The target is a HIT family protein from Pseudomonadota.

Target sequence: MTTIFERIIAGELPASFVHQDERCVAFMDINPITRGHVLVVPRRPVPTLDLLDALSRVHLWETVQRIGRAQREGLGSRAQHLLVNDGKAASQTVPHVHIHVIPRYGGDTLHTLARLTWHITTITLPRRETPQRRGQLEAAAAAIRDALQAR

Starting minibinder: QSVLEEFYEDFKNYTPDEVKGAAKNLKKNFGIDDDVDEYLILATSVQEAAKNRDDDDDEDFFFAVARFSRFMIRVLFKNGGLTILLLFIQ

Folding the sequences together gives this model.
Amino acid sequence: MTTIFERIIAGELPASFVHQDERCVAFMDINPITRGHVLVVPRRPVPTLDLLDALSRVHLWETVQRIGRAQREGLGSRAQHLLVNDGKAASQTVPHVHIHVIPRYGGDTLHTLARLTWHITTITLPRRETPQRRGQLEAAAAAIRDALQAR
Amino acid sequence: QSVLEEFYEDFKNYTPDEVKGAAKNLKKNFGIDDDVDEYLILATSVQEAAKNRDDDDDEDFFFAVARFSRFMIRVLFKNGGLTILLLFIQ
């Protein structure tokens, strides 16, 4: 079964990419918990981490670390959550490994909790794409890309 | 942009068919059948409060959103669908 991430990787669906190499891609989450929320995704469409070969797992986490640094340098974040829903019992809904890299900013606790509540409340509703939301995603993506290239 | 404004921008533009389809997604995506009617009532109330929103009184809209959010948290927690979001609250 073809996942939404496979379609994004194949160019069949749009995404705001910040990184692409032969083993993985990284692109903006369109329903960000915080500004600059990135998904890091291996090109191999395996559902869980244990099905990914060890070198690919290492590469994935190295990419995650580079993304976190780029968020700090390019967006002014101060820390990041690294989250993997690894298995259906851990609420994995797309059966394709992906690592969330969710940046955190000074004084953002209540705003972040409010964003989580919004996500829960609207989980069954279609996400409306607007030029403003698309522009915000692209601006964050550009800042991350620029920070990645500066190294 | 505040989260309350995100609710406003989304709900002022949903069609009745989109809201009805979202209510059916409780069953389709989560296997939840018993709460579809309450979803419709609460989501429609958010929509009506958004349309009636004015500069002088945000309280009706805020409370409509709060009631709907509380309902969704309760329903998803009851049915085991809230696991990942609880990890963010630790």
């Amino acid at each position: 079964m073809t996942t939404i991430f496979e379609r994004i990787i194949a160019g069949e669906l749009p995404a705001s990419f910040v990184h692409q190499d032969e083993r993985c891609v990284a692109f903006m989450d369109i329903n960000p918990i915080t500004r600059g929320h990135v998904l890091v995704v291996p090109r191999r469409p395996v559902p869980t981490l244990d099905l990914l070969d060890a070198l690919s797992r290492v590469h994935l986490w190295e990419t995650v670390q580079r993304i976190g640094r780029a968020q700090r340098e390019g967006l002014g974040s101060r820390a990041q959550h690294l989250l993997v829903n690894d298995g259906k019992a851990a609420s994995q809904t797309v059966p394709h490994v992906h690592i969330h890299v969710i940046p955190r900013y000074g004084g953002d606790t209540l705003h972040t909790l409010a964003r989580l509540t919004w996500h829960i409340t609207t989980i069954t509703l279609p996400r409306r794409e607007t030029p403003q939301r698309r522009g915000q995603l692209e601006a964050a993506a550009a800042a991350i890309r620029d920070a990645l290239q500066a190294r | 942009q505040s989260v309350l404004e995100e609710f406003y921008e989304d709900f002022k533009n949903y069609t009745p068919d989109e809201v009805k389809g979202a209510a059916k997604n409780l069953k389709k995506n989560f296997g939840i059948d018993d709460d579809v009617d309450e979803y419709l009532i609460l989501a429609t109330s958010v929509q009506e409060a958004a349309k009636n929103r004015d500069d002088d009184d945000d309280e009706d809209f805020f409370f409509a959103v709060a009631r709907f959010s509380r309902f969704m948290i309760r329903v998803l927690f009851k049915n085991g669908g809230l696991t990942i979001l609880l990890l963010f609250i630790q």

All structures and binding outcomes here are computed predictions, and none has been measured experimentally.

The first mutant carries E18K and M72I, and its predicted binding is sharply reduced. In the starting design, binder E18 lies against target P126 and forms a salt bridge with R128, while binder M72 rests on target T121. The mutant cannot be placed reliably on the target. Lysine may repel R128, and a β-branched isoleucine may fit poorly at T121, but the two effects cannot be separated.

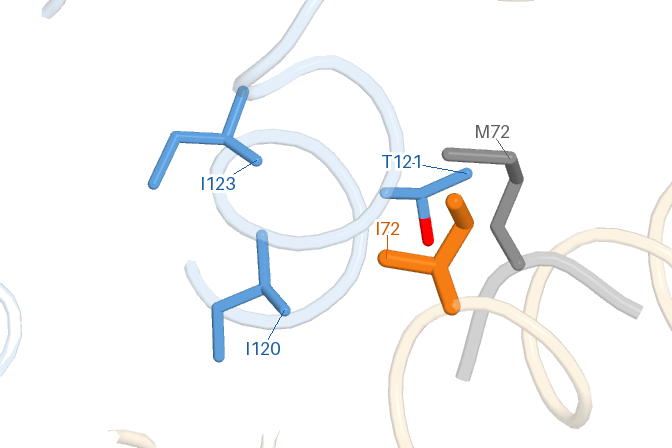
M72I near target I120, T121 and I123, with the old side chain in gray, the new one in orange and target residues in blue. Each close-up shows one of several predicted models, with close polar atoms joined by dashes; the text follows the consensus of the predictions, so the two can differ.

Should the binder carry F7L and Y14R, its affinity is expected to fall steeply. Binder F7 covers target W118, T121 and T122. Binder Y14 lies along target L125, P126 and R128 and hydrogen-bonds to the P126 backbone. No dependable binding mode emerges, perhaps because both rings are gone and a positive charge now sits near R128.

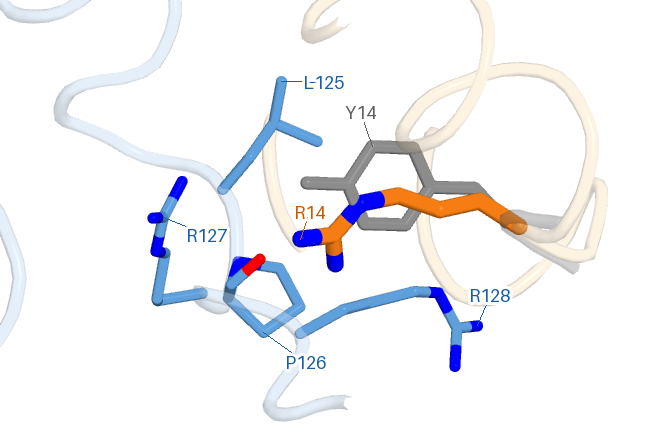
Y14R, overlaid on the earlier pose, near target L125, P126, R127 and R128.

F11M with A22K is likely a major setback for predicted binding. Binder F11 touches target L125, and binder A22 sits against T124 and L125, with a backbone hydrogen bond to T124. The mutant's placement is uncertain. A long, charged lysine may not fit where alanine did, though the lost ring could also matter.

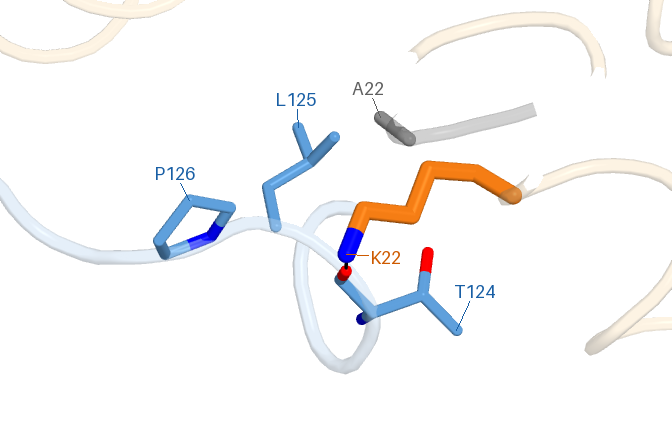
A22K near target T124, L125 and P126.

Put simply, F68G is predicted to make the binder stick far less tightly. Binder F68, in helix 4, presses on target T121, and without it no convincing complex forms. Glycine removes the whole side chain and favors helices poorly, so it probably costs both contact surface and local stability.

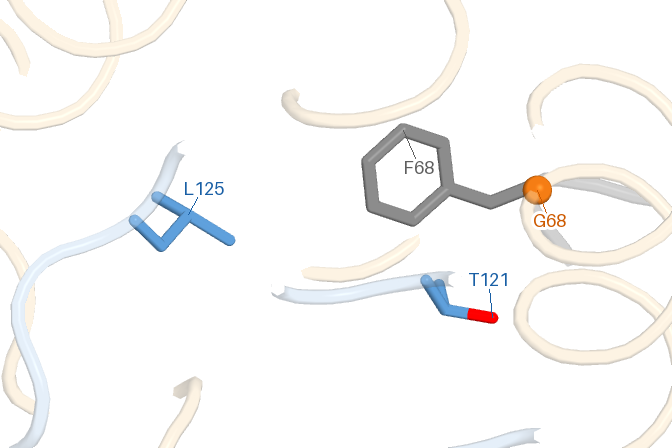
F68G, overlaid on the earlier pose, near target T121 and L125.

Modelled binding after M72W is reduced. The tryptophan keeps methionine's contact with target T121 and also reaches I120. However, binder S69 loses its hydrogen bond and packing with T121, and binder A22 loses its backbone bond to target T124. The bulky ring appears to gain its contact by displacing its neighbors.

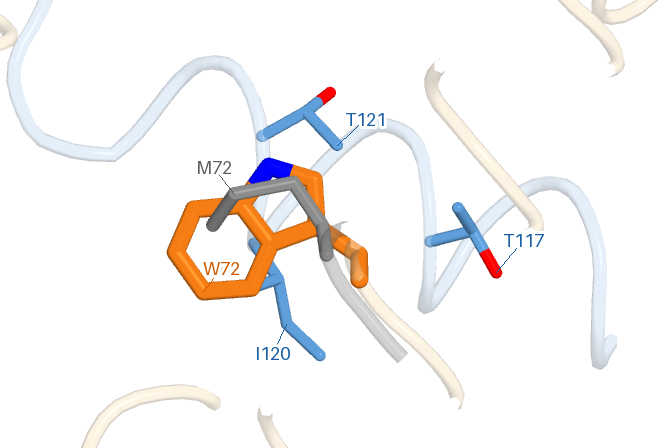
M72W, with the old binder overlaid on the new pose, near target T117, I120 and T121.

With A22L and T83I, affinity is expected to drop greatly. Binder A22 fits closely against target T124 and L125, whereas binder T83 only grazes target S91. The mutant has no trustworthy pose. Both larger residues at position 22 accompany a steep decline, suggesting limited room, although neither is tested alone.

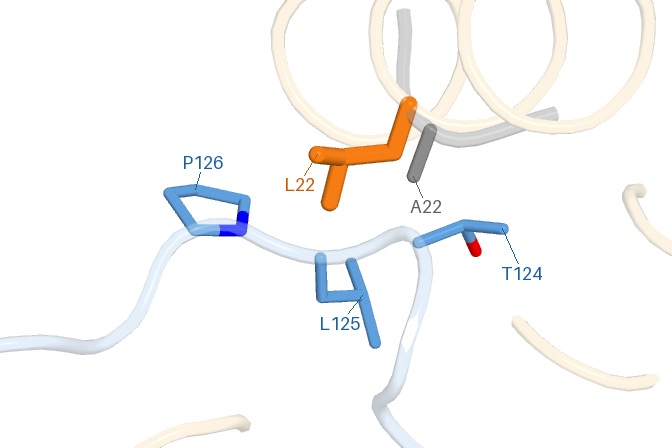
A22L, overlaid on the earlier pose, near target T124, L125 and P126.

N25L with F68H is likely a severe setback in modelled affinity. Binder N25 touches target T124 and hydrogen-bonds to its backbone, which a leucine side chain cannot do. Histidine at binder position 68 offers target T121 a smaller, more polar ring. Either change could explain why the complex is left poorly defined.

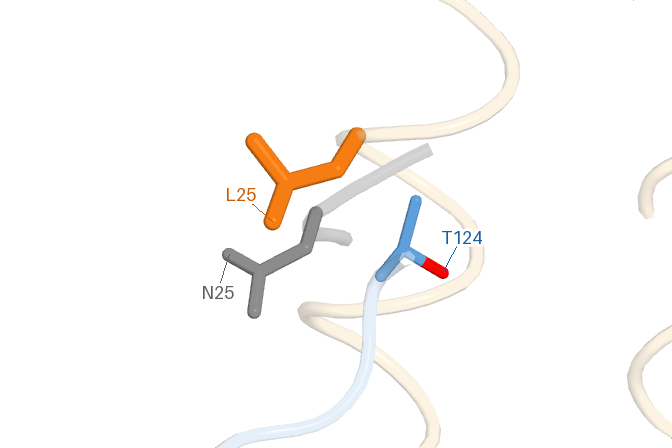
N25L near target T124.

Y39A and L85F together make the binder stick less tightly, by prediction. Binder Y39 hydrogen-bonds to target T124, while alanine makes no lasting contact. Binder F85 keeps leucine's contact with target I120 and adds L116, and binder L76 now meets I120. Meanwhile, binder N25 and S69 lose their hydrogen bonds to the target, and binder F7 leaves T121. The added nonpolar contact apparently does not repay the losses around target T121 and T124.

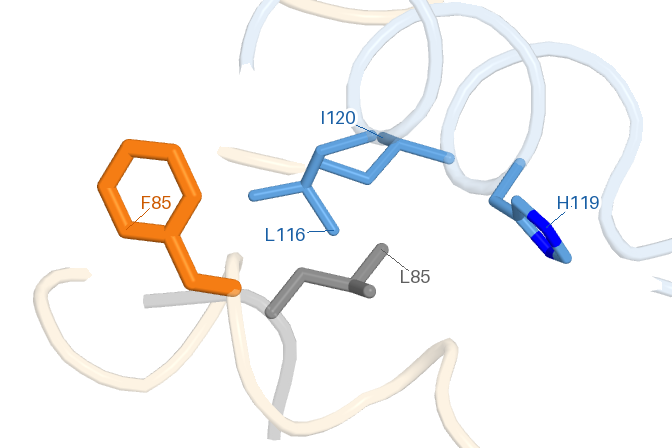
L85F near target L116, H119 and I120.

Computed binding after I84V is about unchanged. Binder I84 lies against target L83 and N85, and the shorter valine has no persistent partner. The backbone bond from binder A22 to target T124 also disappears. Neither interaction seems essential here, and the running best remains the starting design.

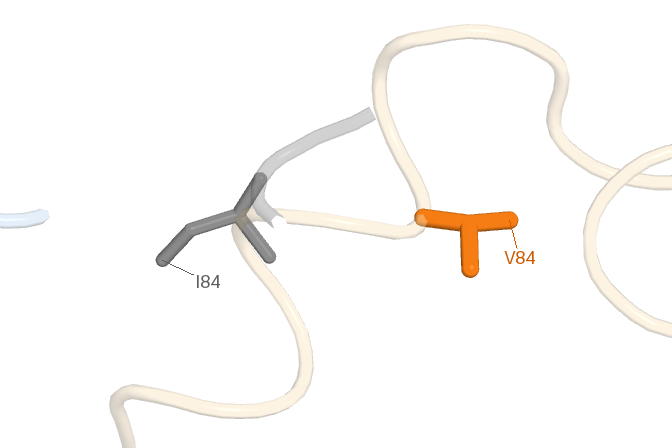
I84V, with the old binder overlaid on the new pose and no target residue close enough to draw.

Should the binder carry F68Q and I89R, its predicted affinity falls sharply. Binder F68 rests on target T121, while binder I89 only brushes target L113. The mutant does not settle into a credible pose. The arginine may contribute, but every replacement of F68 has accompanied a large loss, consistent with a need for a large nonpolar side chain.

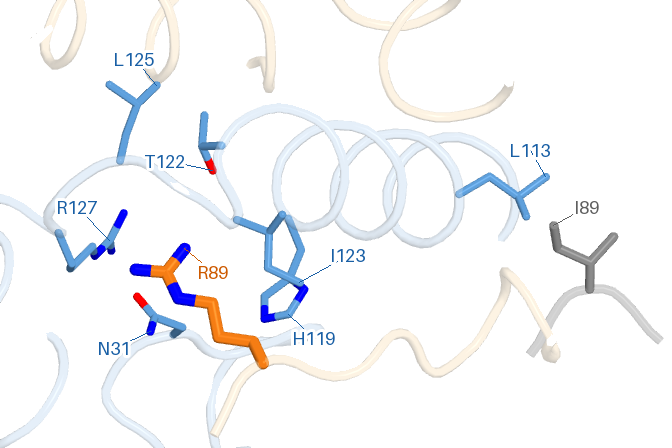
I89R, overlaid on the earlier pose, near target N31, L113, H119, T122, I123, L125 and R127.

Q1E with M72V is likely a setback for predicted binding. Binder Q1 skims target H111, and glutamate makes no sustained contact. Binder V72 still touches target T121, and binder D10 gains a salt bridge with target R127. These contacts do not explain the decline, although methionine's flexible chain may suit the site better than shorter or bulkier alternatives.

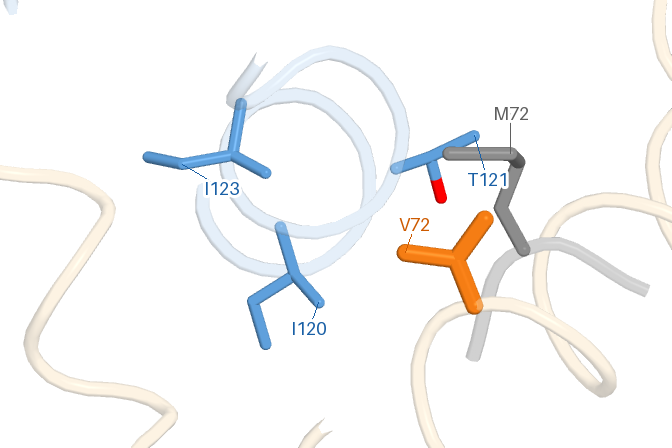
M72V near target I120, T121 and I123.

In short, V3I and F88V are predicted to make the binder stick more tightly. Binder I3 meets the same target residues as valine, A114, R115 and W118, with a slightly larger side chain. At binder position 88, phenylalanine contacts target L83, I102 and L116, whereas valine lies against H119 and I120. Fuller packing at position 3 or a reseated binder tail could account for the gain. Both mutations are carried forward in the running best.

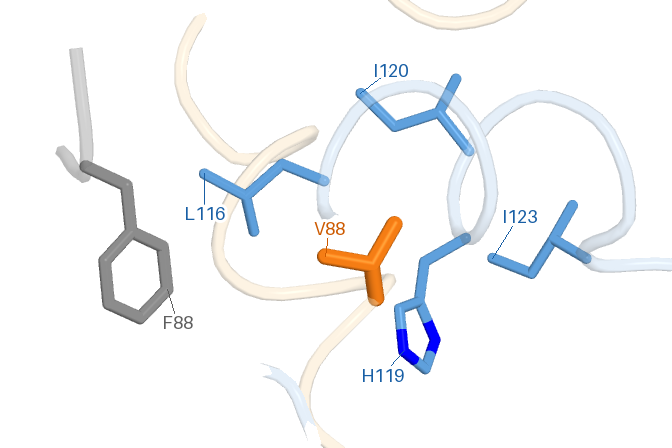
F88V, with the old binder overlaid on the new pose, near target L116, H119, I120 and I123.

Predicted binding after D10Y and L76N is greatly reduced. In the running best, binder D10 hydrogen-bonds to target W118 and forms a salt bridge with R133, while binder L76 lightly touches target I120 and I123. The mutant's position on the target is unresolved. Tyrosine removes a charge suited to this arginine-rich region, and asparagine may weaken helix 4.

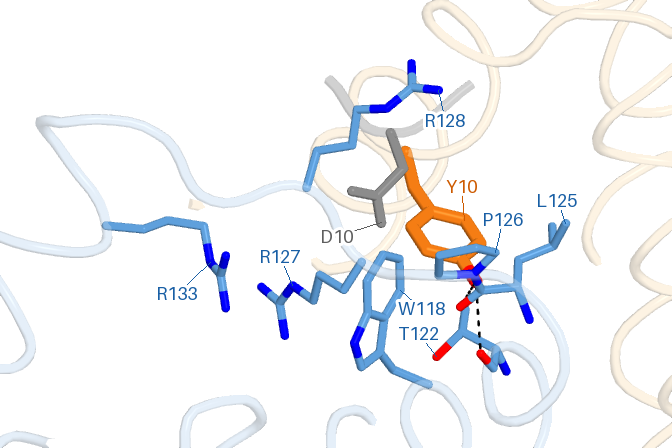
D10Y near target W118, T122, L125, P126, R127, R128 and R133.

If the binder carries Y14F, its affinity is expected to fall. The ring still lies along target L125, P126 and R128, but the hydrogen bond to the P126 backbone is gone. Binder L26 and Y39 gain packing against target T124, while binder A22 loses its backbone bond there. The tyrosine hydroxyl probably helps anchor this target loop.

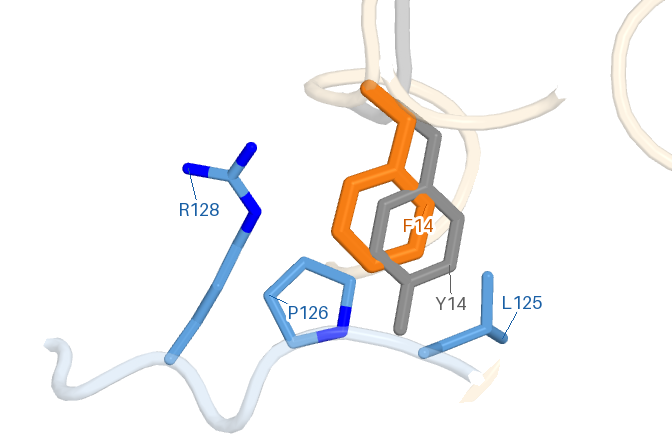
Y14F near target L125, P126 and R128.

L26I is likely a step back in computed binding. Leucine and isoleucine both make only glancing contact with target T124. However, binder F30 loses its hold on target I123 and T124, even as binder L76 gains contact with I120. The effect seems indirect, with β-branching perhaps shifting helix 2.

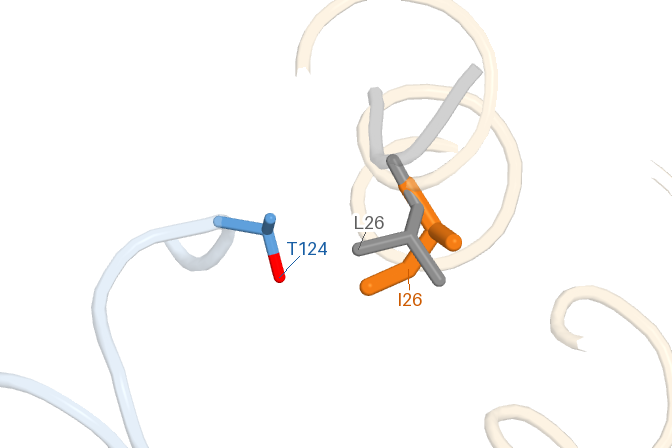
L26I near target T124.

Put simply, E18D is predicted to leave the binder sticking about as tightly as before. Binder E18 forms a salt bridge with target R128, whereas the shorter aspartate only brushes L125 and P126. Binder Y14 also loses contact with R128. The bridge therefore appears dispensable, at least while the negative charge remains, and the running best keeps E18.

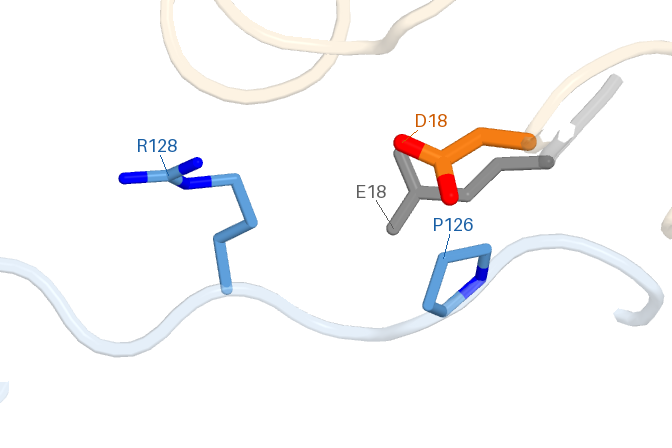
E18D near target P126 and R128.

Modelled binding after F7Y is improved. Binder Y7 preserves phenylalanine's contacts with target W118, T121 and T122 and adds a hydrogen bond to T121. The hydroxyl probably helps by pairing with the threonine while the ring stays in place. This mutation joins the running best.

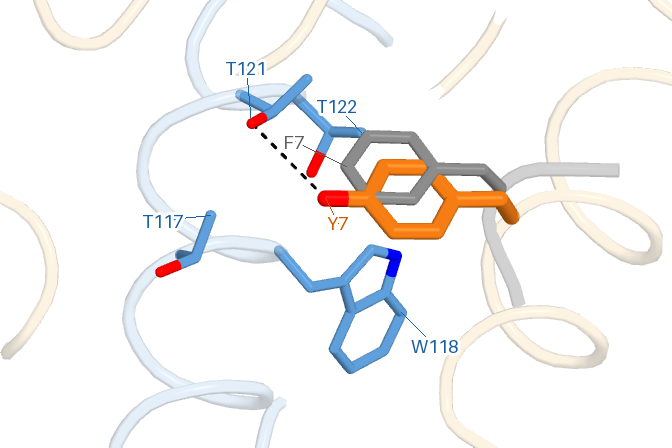
F7Y near target T117, W118, T121 and T122.

The best design overall carries V3I, F7Y and F88V. Its predicted binding is far better than that of the starting design, and its interface is modelled with confidence.

Final sequence: QSILEEYYEDFKNYTPDEVKGAAKNLKKNFGIDDDVDEYLILATSVQEAAKNRDDDDDEDFFFAVARFSRFMIRVLFKNGGLTILLLVIQ

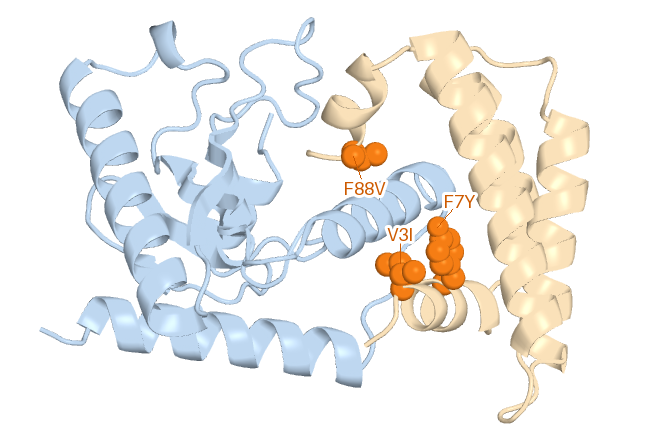
The whole final complex, with the target in pale blue, the binder in pale orange and side chains that differ from the start as orange spheres.

The predictions favor a binder that covers the target's helix and loop from A114 to R128 with nonpolar side chains and well-placed hydrogen bonds. Tyrosine is preferred at binder positions 7 and 14, where the rings supply packing and the hydroxyls can reach target T121 and the P126 backbone. Target T121 also suits binder F68 and M72, while binder F11 covers target L125. Around target T124, the favored arrangement is a small A22, hydrogen-bonding N25 and Y39, and an L26 that leaves F30 in contact. Acidic binder residues E6, D10 and E18 complement target R115, R127, R128 and R133, although position 18 tolerates aspartate. Binder I3 and V88 are favored as a pair, and in the final model binder I89 meets target I33, L83, H100 and I102.

The clearest changes to avoid are removing the F68 side chain or the Y14 hydroxyl, putting tryptophan at position 72, and putting isoleucine at position 26. On the weaker evidence of paired mutations, the predictions also disfavor bulk at position 22, loss of the acid at position 10, and positive charges at positions 14 and 18, which face the target's arginine-bearing loop.